Designing a nanobody against NADH-quinone oxidoreductase subunit E

How does a binder cover oily side chains while accommodating the charges beside them? That is the problem at this site on NADH-quinone oxidoreductase subunit E from Pectinatus, where helices and loops mix aromatic and aliphatic groups with aspartates and a lysine. Every structure and binding outcome here is computed, not measured.

Target: MIEDSSKFELTDELKIKIDKILDDHHHDFTQIVGVLIDVQDEIPQHYIPKVVAFYIAEKLPLKLSVIYDCITFYDALSEKPRGRYPIEICDSIACKVNNNEFLLGALKDLLGIDFGTVTYDGRFTIEKVSCFGACDRAPAVRINKIVYGPLKTKEQVRSLLEQFV

Starting nanobody: QVQLVETGGGLVQAGGSLRLSCATSGFISGVVAEGWYRQAPGKERELVASINSDGGTNYADSVKGRFTISRDNAKNTISLEMNSLKPDDTAVYYCNIARMIGGFEENWGQGTQVTVSS

Modelled complex:
Amino acid sequence: MIEDSSKFELTDELKIKIDKILDDHHHDFTQIVGVLIDVQDEIPQHYIPKVVAFYIAEKLPLKLSVIYDCITFYDALSEKPRGRYPIEICDSIACKVNNNEFLLGALKDLLGIDFGTVTYDGRFTIEKVSCFGACDRAPAVRINKIVYGPLKTKEQVRSLLEQFV
Amino acid sequence: QVQLVETGGGLVQAGGSLRLSCATSGFISGVVAEGWYRQAPGKERELVASINSDGGTNYADSVKGRFTISRDNAKNTISLEMNSLKPDDTAVYYCNIARMIGGFEENWGQGTQVTVSS
Repeated sequence: MIEDSSKFELTDELKIKIDKILDDHHHDFTQIVGVLIDVQDEIPQHYIPKVVAFYIAEKLPLKLSVIYDCITFYDALSEKPRGRYPIEICDSIACKVNNNEFLLGALKDLLGIDFGTVTYDGRFTIEKVSCFGACDRAPAVRINKIVYGPLKTKEQVRSLLEQFV
Repeated sequence: QVQLVETGGGLVQAGGSLRLSCATSGFISGVVAEGWYRQAPGKERELVASINSDGGTNYADSVKGRFTISRDNAKNTISLEMNSLKPDDTAVYYCNIARMIGGFEENWGQGTQVTVSS
């Protein structure tokens, strides 16, 4: 049985890490995106839970709405859990004309998931992102900051996915 | 294009006071936070004080109790009231305005010199 979600606990250990990140950024509001990325990297499922967003907003300080505007705007940030290897696929017009529909279909078929879900073994999530500068290599994905493409056949996609244990 | 102009800098004796002001050109939307920064010769620029759109403030430890940041929404200005000034407060002071308009954007002023003599 796949659990839809679990209640996130803001532990004292995590608070200490967040406080250090805020101190390292000098509680400087101009570094909010950097703060959020650093905090997200300390959370195993690589997202910003509501209780964490609220904690950062109070401590910086900034309005909570500004925190969520950042999370919504910047592709590097997420308010929902991600798989161990988030597979990022470009959602730009240029990528759509370069056969991204094939790539999405192949990923969904091979992984058995849709957008917004995590594979049963916890490895993968498929996410739509803004252009990451690899349209000339389309169809392409980005995994752990590395671009892979062109991926023109289902077997190329399968071979790529097998590299991520 | 948003332009910021700092005023109120100058030479003051230790123990004295100054009030810096930062005014913007034209109408500004999406402001989420504003701050004062300073940079002394040979040092990195540091945050001195900040104020968010709810009025929440933050101060560097070195200025707590001596400096006060405030915002006048009617005049679209922010101010830094500096009391009990020390020679170590000598620096160029910059204002910064952060806006959330599509993405996070910040704008810097050109700076105003504050010199505190012993």

Numbering is sequential along each chain, without an antibody scheme. Each round changes the template, meaning the best binder so far.

Round 1. Is it favourable or unfavourable to change A to F at position 33 and G to N at 103? Binder A33 rests against target F29, and G103 grazes target F73 and Y74.

Result: Highly unfavourable, by prediction. No reliable bound arrangement emerges, so crowding near target F29 is only a guess.

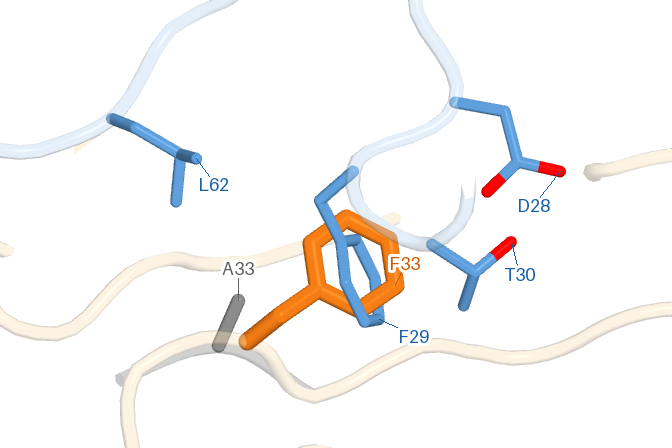
A to F at 33, overlaid on the earlier pose near target F29 and L62, with the old side chain gray, the new orange and target residues blue. Throughout, dashed lines are the polar contacts of just the one model drawn; the description keeps to bonds found in a majority of the models.

Round 2. Is binding preserved, improved or reduced by E to Y at position 34, G to L at 35 and S to N at 50? Binder S50 lies against target F29, which the other two only brush.

Result: Sharply reduced, as modelled. The binder cannot be placed with confidence; three larger side chains may leave target F29 too little room.

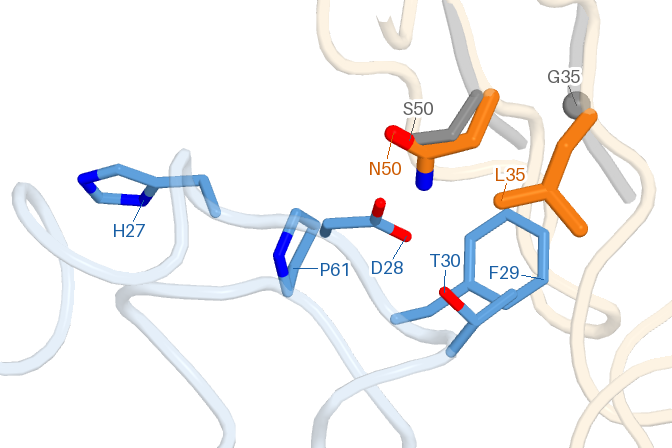
S to N at 50 and G to L at 35, overlaid on the earlier pose near target F29.

Round 3. Stronger binder, weaker binder or no change: which describes S to D at position 53, G to L at 102 and F to L at 104? Binder S53 skims target K63 and G102 skims target F73. Binder F104 contacts target F29, T30, I32 and Y74, with a backbone hydrogen bond to Y74.

Result: A stronger predicted binder, and the new template. Binder D53 takes over the salt bridge to target K63 from its neighbour D54, and L102 meets target F73. Binder L104 keeps the hydrogen bond and the contact with target T30. The new charge pairing or the altered hydrophobic fit could be responsible.

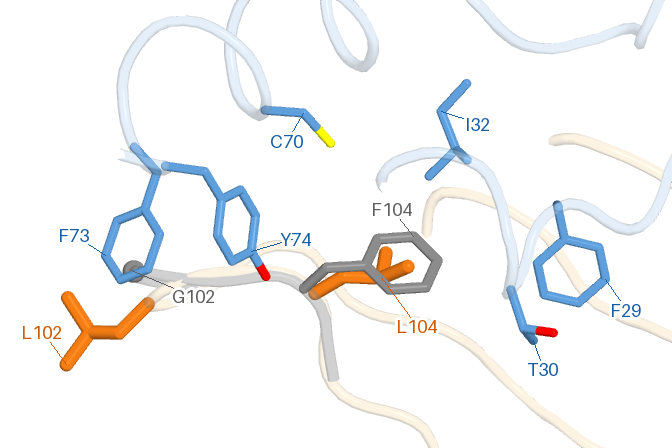
F to L at 104 and G to L at 102, with target T30, F73 and Y74.

Round 4. Should L to K at position 102 with G to N at 103 be avoided? Binder L102 leans on target F73, while G103 grazes that ring and target Y74.

Result: Yes, predicted binding drops steeply. Both new residues contact target F73, but polar groups may suit the ring poorly, or the loop may need glycine's flexibility at 103.

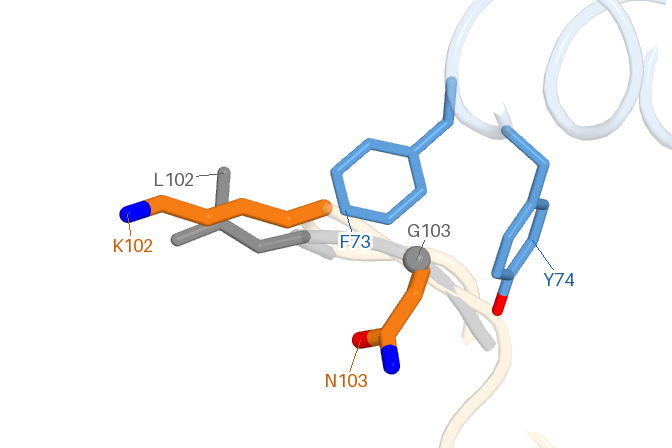
L to K at 102 and G to N at 103, beside target F73 and Y74.

Round 5. Do G to R at position 35, S to N at 50 and E to Q at 106 make a stronger binder? Binder G35 brushes target F29, S50 sits against it, and E106 contacts target T30.

Result: No, a much weaker one is predicted. The binder shifts: its R35 and Q106 reach target F29, and R35 hydrogen-bonds to the backbone of target P61. Binder A33 and N50 are off target F29, and binder Y37 loses its hydrogen bond to target D28. The long arginine may force this move.

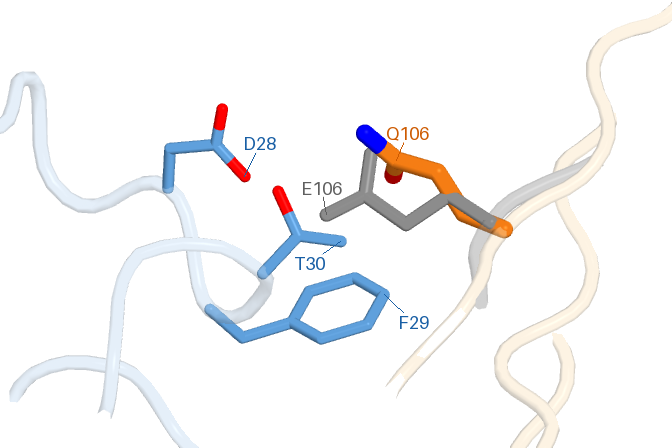
E to Q at 106 near target F29 and T30, with the old binder overlaid on the new pose.

Round 6. Would N to K at position 58 and L to Y at 104 strengthen the grip? Binder N58 contacts target P61 and hydrogen-bonds to the backbone of target H27; L104 holds target T30 and Y74.

Result: No, the modelled grip weakens greatly. There is no dependable complex to show why.

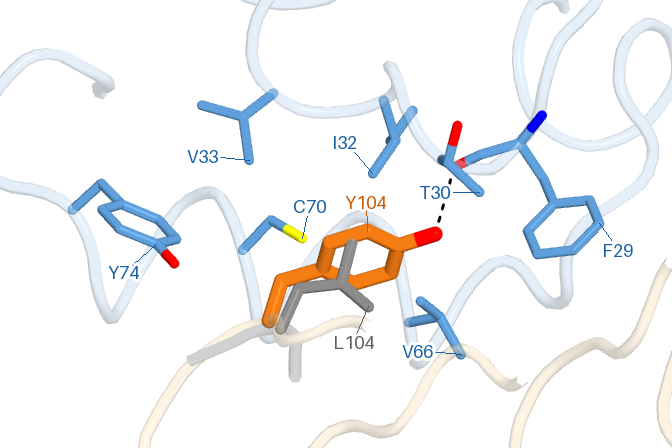
L to Y at 104, among target F29, T30 and Y74.

Round 7. Are N to T at position 52 and L to G at 102 favourable or unfavourable? Binder N52 only skims target P61, L62 and K63, while L102 rests on target F73.

Result: Favourable in the prediction, so both enter the template. Binder T52 settles against target P61 and L62, while the restored glycine mostly releases target F73. Threonine's methyl group plausibly suits this nonpolar patch.

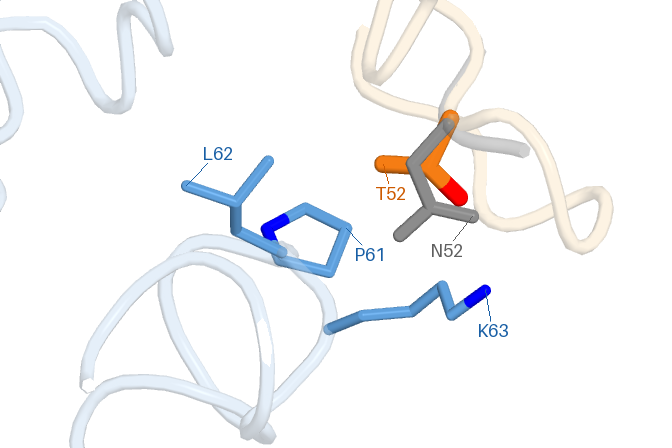
N to T at 52, beside target P61, L62 and K63.

Round 8. Is binding preserved, improved or reduced after G to I at position 56 and E to V at 106? Binder G56 scarcely reaches target P61, and E106 lies against target T30.

Result: Improved, as computed, and both are carried forward. Binder I56 meets target P61 and V106 keeps target T30, though binder T52 leaves P61 and N58 loses its hydrogen bond. Added nonpolar contact, or removal of a charge, may outweigh those losses.

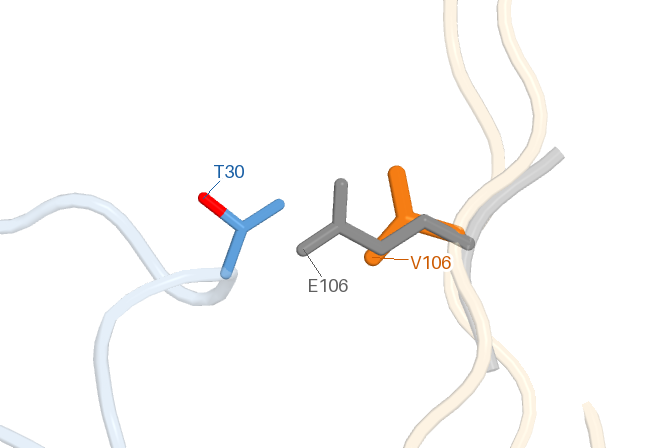
E to V at 106, beside target T30.

Round 9. Where do V to H at position 32 and A to I at 98 belong: stronger binder, weaker binder or no change? Binder V32 touches target V66, and A98 touches target F29.

Result: A far weaker predicted binder. Both contacts survive, but binder T52, D53 and L104 lose their packing against target L62, K63 and T30, respectively. The new shapes may prop the surfaces apart.

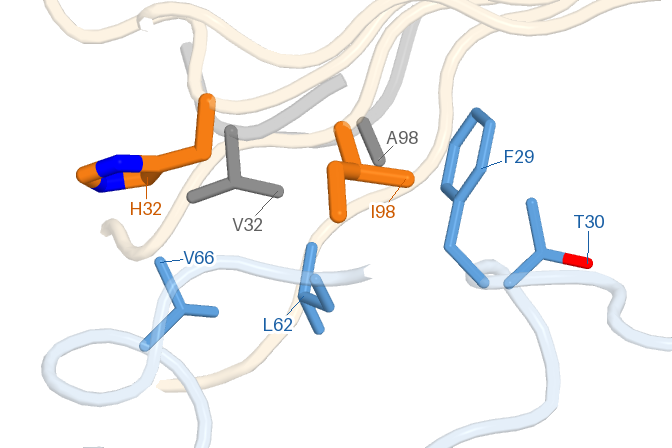
V to H at 32 and A to I at 98, with target F29 and V66.

Round 10. Should A to I at position 33 with G to L at 102 be avoided? Binder A33 sits against target F29, and G102 grazes target F73.

Result: Yes, computed binding falls sharply. Binder I33 contacts target F29 and L62, and L102 meets target F73, but binder T52 and L104 lose target L62 and T30. Since an earlier template carried L102, bulk at 33 is the likelier cause.

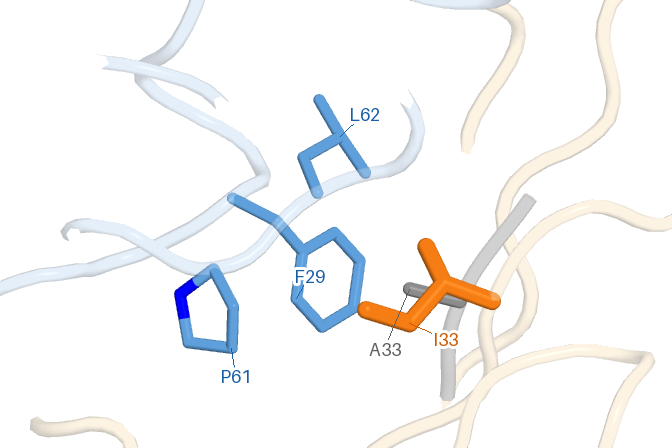
A to I at 33, near target F29, P61 and L62.

Round 11. Is the variant with V to G at position 32 and L to Q at 104 a stronger binder? Binder V32 covers target V66, and L104 engages target T30 and Y74.

Result: No, it is expected to be much weaker. Binder G32 hardly reaches the target, Q104 finds no lasting contact, and V106 loses target T30. Removing two hydrophobic side chains probably loosens the fit.

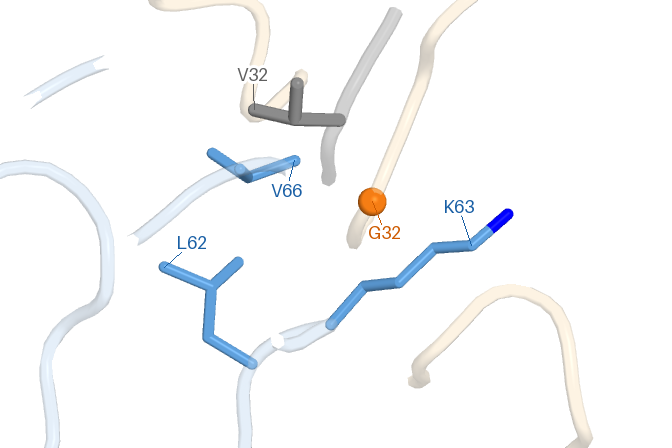
V to G at 32, facing target L62, K63 and V66.

Round 12. Would S to A at position 50 and L to W at 104 tighten the hold? Binder S50 contacts target F29; L104 contacts target T30 and hydrogen-bonds to target Y74.

Result: No, the predicted hold is far weaker. Binder A50 keeps target F29, and W104 spreads across target F29, T30, I32, V33, L62, V66 and Y74. Yet binder T52 and D53 lose packing against target L62 and K63, suggesting that the large ring gains its contacts at CDR2's expense.

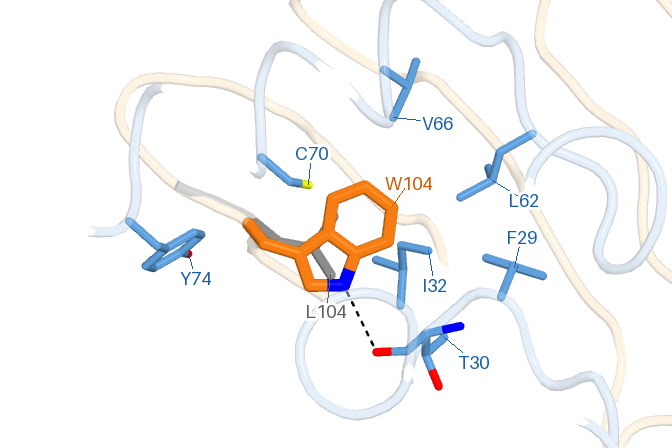
L to W at 104, among target F29, T30, I32 and Y74.

Round 13. Is D to E at position 53 with A to E at 98 favourable or unfavourable? Binder D53 lies against target K63 in a salt bridge, and A98 touches target F29.

Result: Neither; the prediction looks neutral, and the template stays. Binder E53 retains the bridge, E98 contacts target F29 and T30, and L104 trades target T30 for C70. Position 98 apparently has room for a flexible side chain.

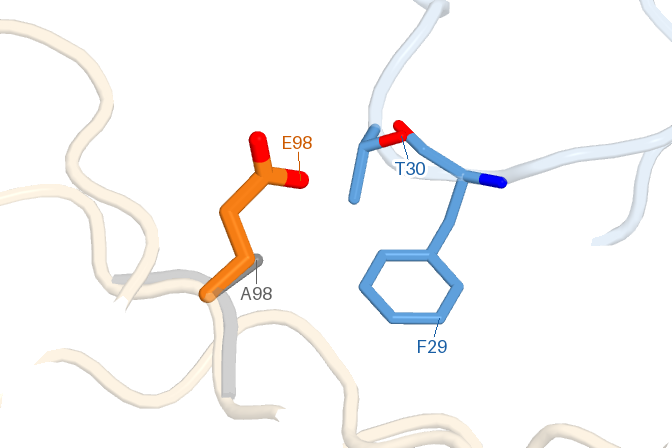
A to E at 98, beside target F29 and T30.

Round 14. Is binding preserved, improved or reduced by T to S at position 52 and N to Q at 96? Binder T52 rests on target L62, while N96 brushes target F29 and T30.

Result: Greatly reduced, by prediction. Binder Q96 reaches target F29, but S52 makes no stable contact. The missing methyl group or crowding from glutamine could explain this.

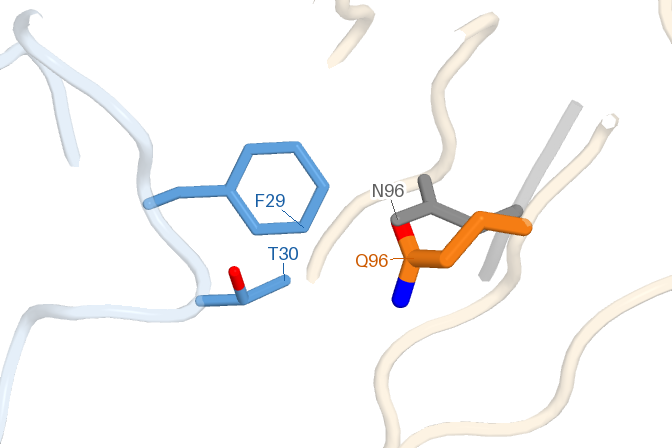
N to Q at 96, near target F29 and T30.

Round 15. Do G to S at position 35 and D to L at 53 give a stronger binder, a weaker binder or no change? Binder G35 skims target F29, and D53 pairs with target K63.

Result: A much weaker binder, as modelled, with no trustworthy placement. Leucine cannot form a salt bridge, though serine at 35 may also interfere.

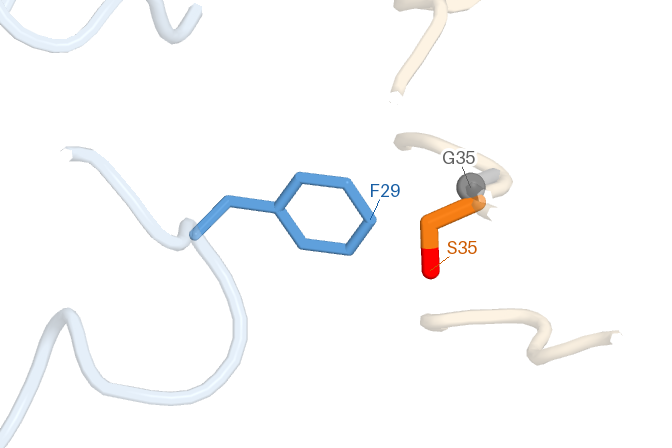
G to S at 35, beside target F29.

Round 16. Should D to E at position 53 with I to N at 56 be avoided? Binder D53 bridges to target K63, and I56 lies against target P61.

Result: Not necessarily; predicted binding is about the same, and the template is kept. The bridge and the proline contact both persist, suggesting that position 56 need not be hydrophobic.

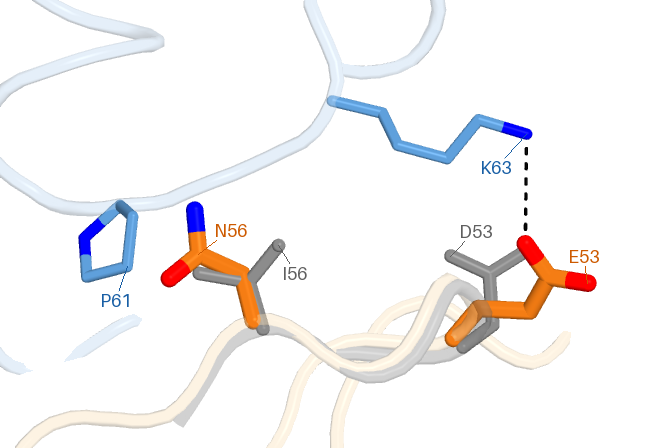
D to E at 53 and I to N at 56, with target P61 and K63.

Round 17. Do G to K at position 35, T to I at 52 and G to F at 102 make a stronger binder? Binder T52 contacts target L62, while G35 and G102 graze target F29 and F73, respectively.

Result: No, a far weaker one is predicted. The complex is too uncertain to reveal which enlargement matters.

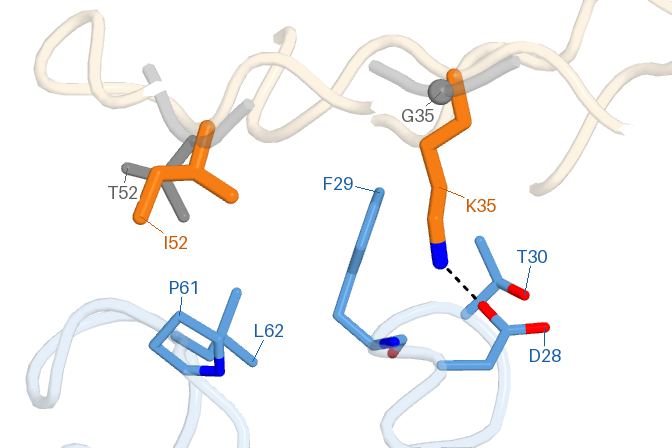
T to I at 52 and G to K at 35, near target F29, P61 and L62.

The best design overall comes from round 8: QVQLVETGGGLVQAGGSLRLSCATSGFISGVVAEGWYRQAPGKERELVASITDDGITNYADSVKGRFTISRDNAKNTISLEMNSLKPDDTAVYYCNIARMIGGLEVNWGQGTQVTVSS

It carries N to T at position 52, S to D at 53, G to I at 56, F to L at 104 and E to V at 106. It is predicted to bind far better than the start, with a confidently modelled interface.

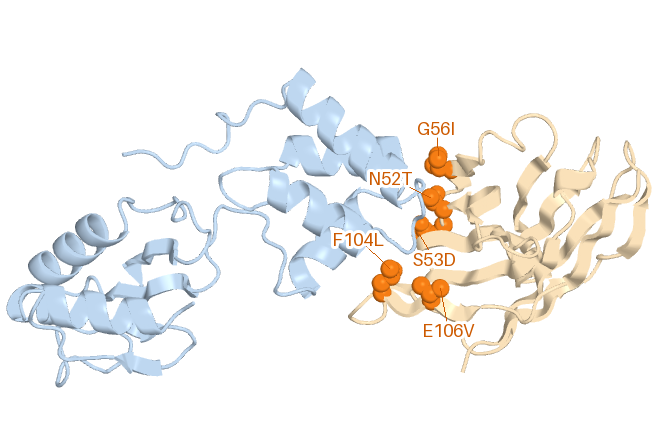
The final complex, with the target pale blue, the binder pale orange and side chains that differ from the start as orange spheres.

What does this target want? Changes always come in groups here, so individual preferences are inferred. The predictions favour small binder residues around target F29, namely A33, G35 and S50, with framework Y37 and L47 against target D28. They favour binder V32 against target V66, T52 against target L62, an acid at 53 for target K63, and isoleucine or asparagine at 56 against target P61. In CDR3 they favour medium-sized aliphatic groups, L104 and V106, against target T30, with the backbone at 104 bonded to target Y74.

The predictions argue against bulk at binder position 33, replacing glycine at 35 or 103, and tyrosine, tryptophan or glutamine at 104. Extra contacts in one spot are not expected to help when they disturb the fit around target F29, L62 and K63.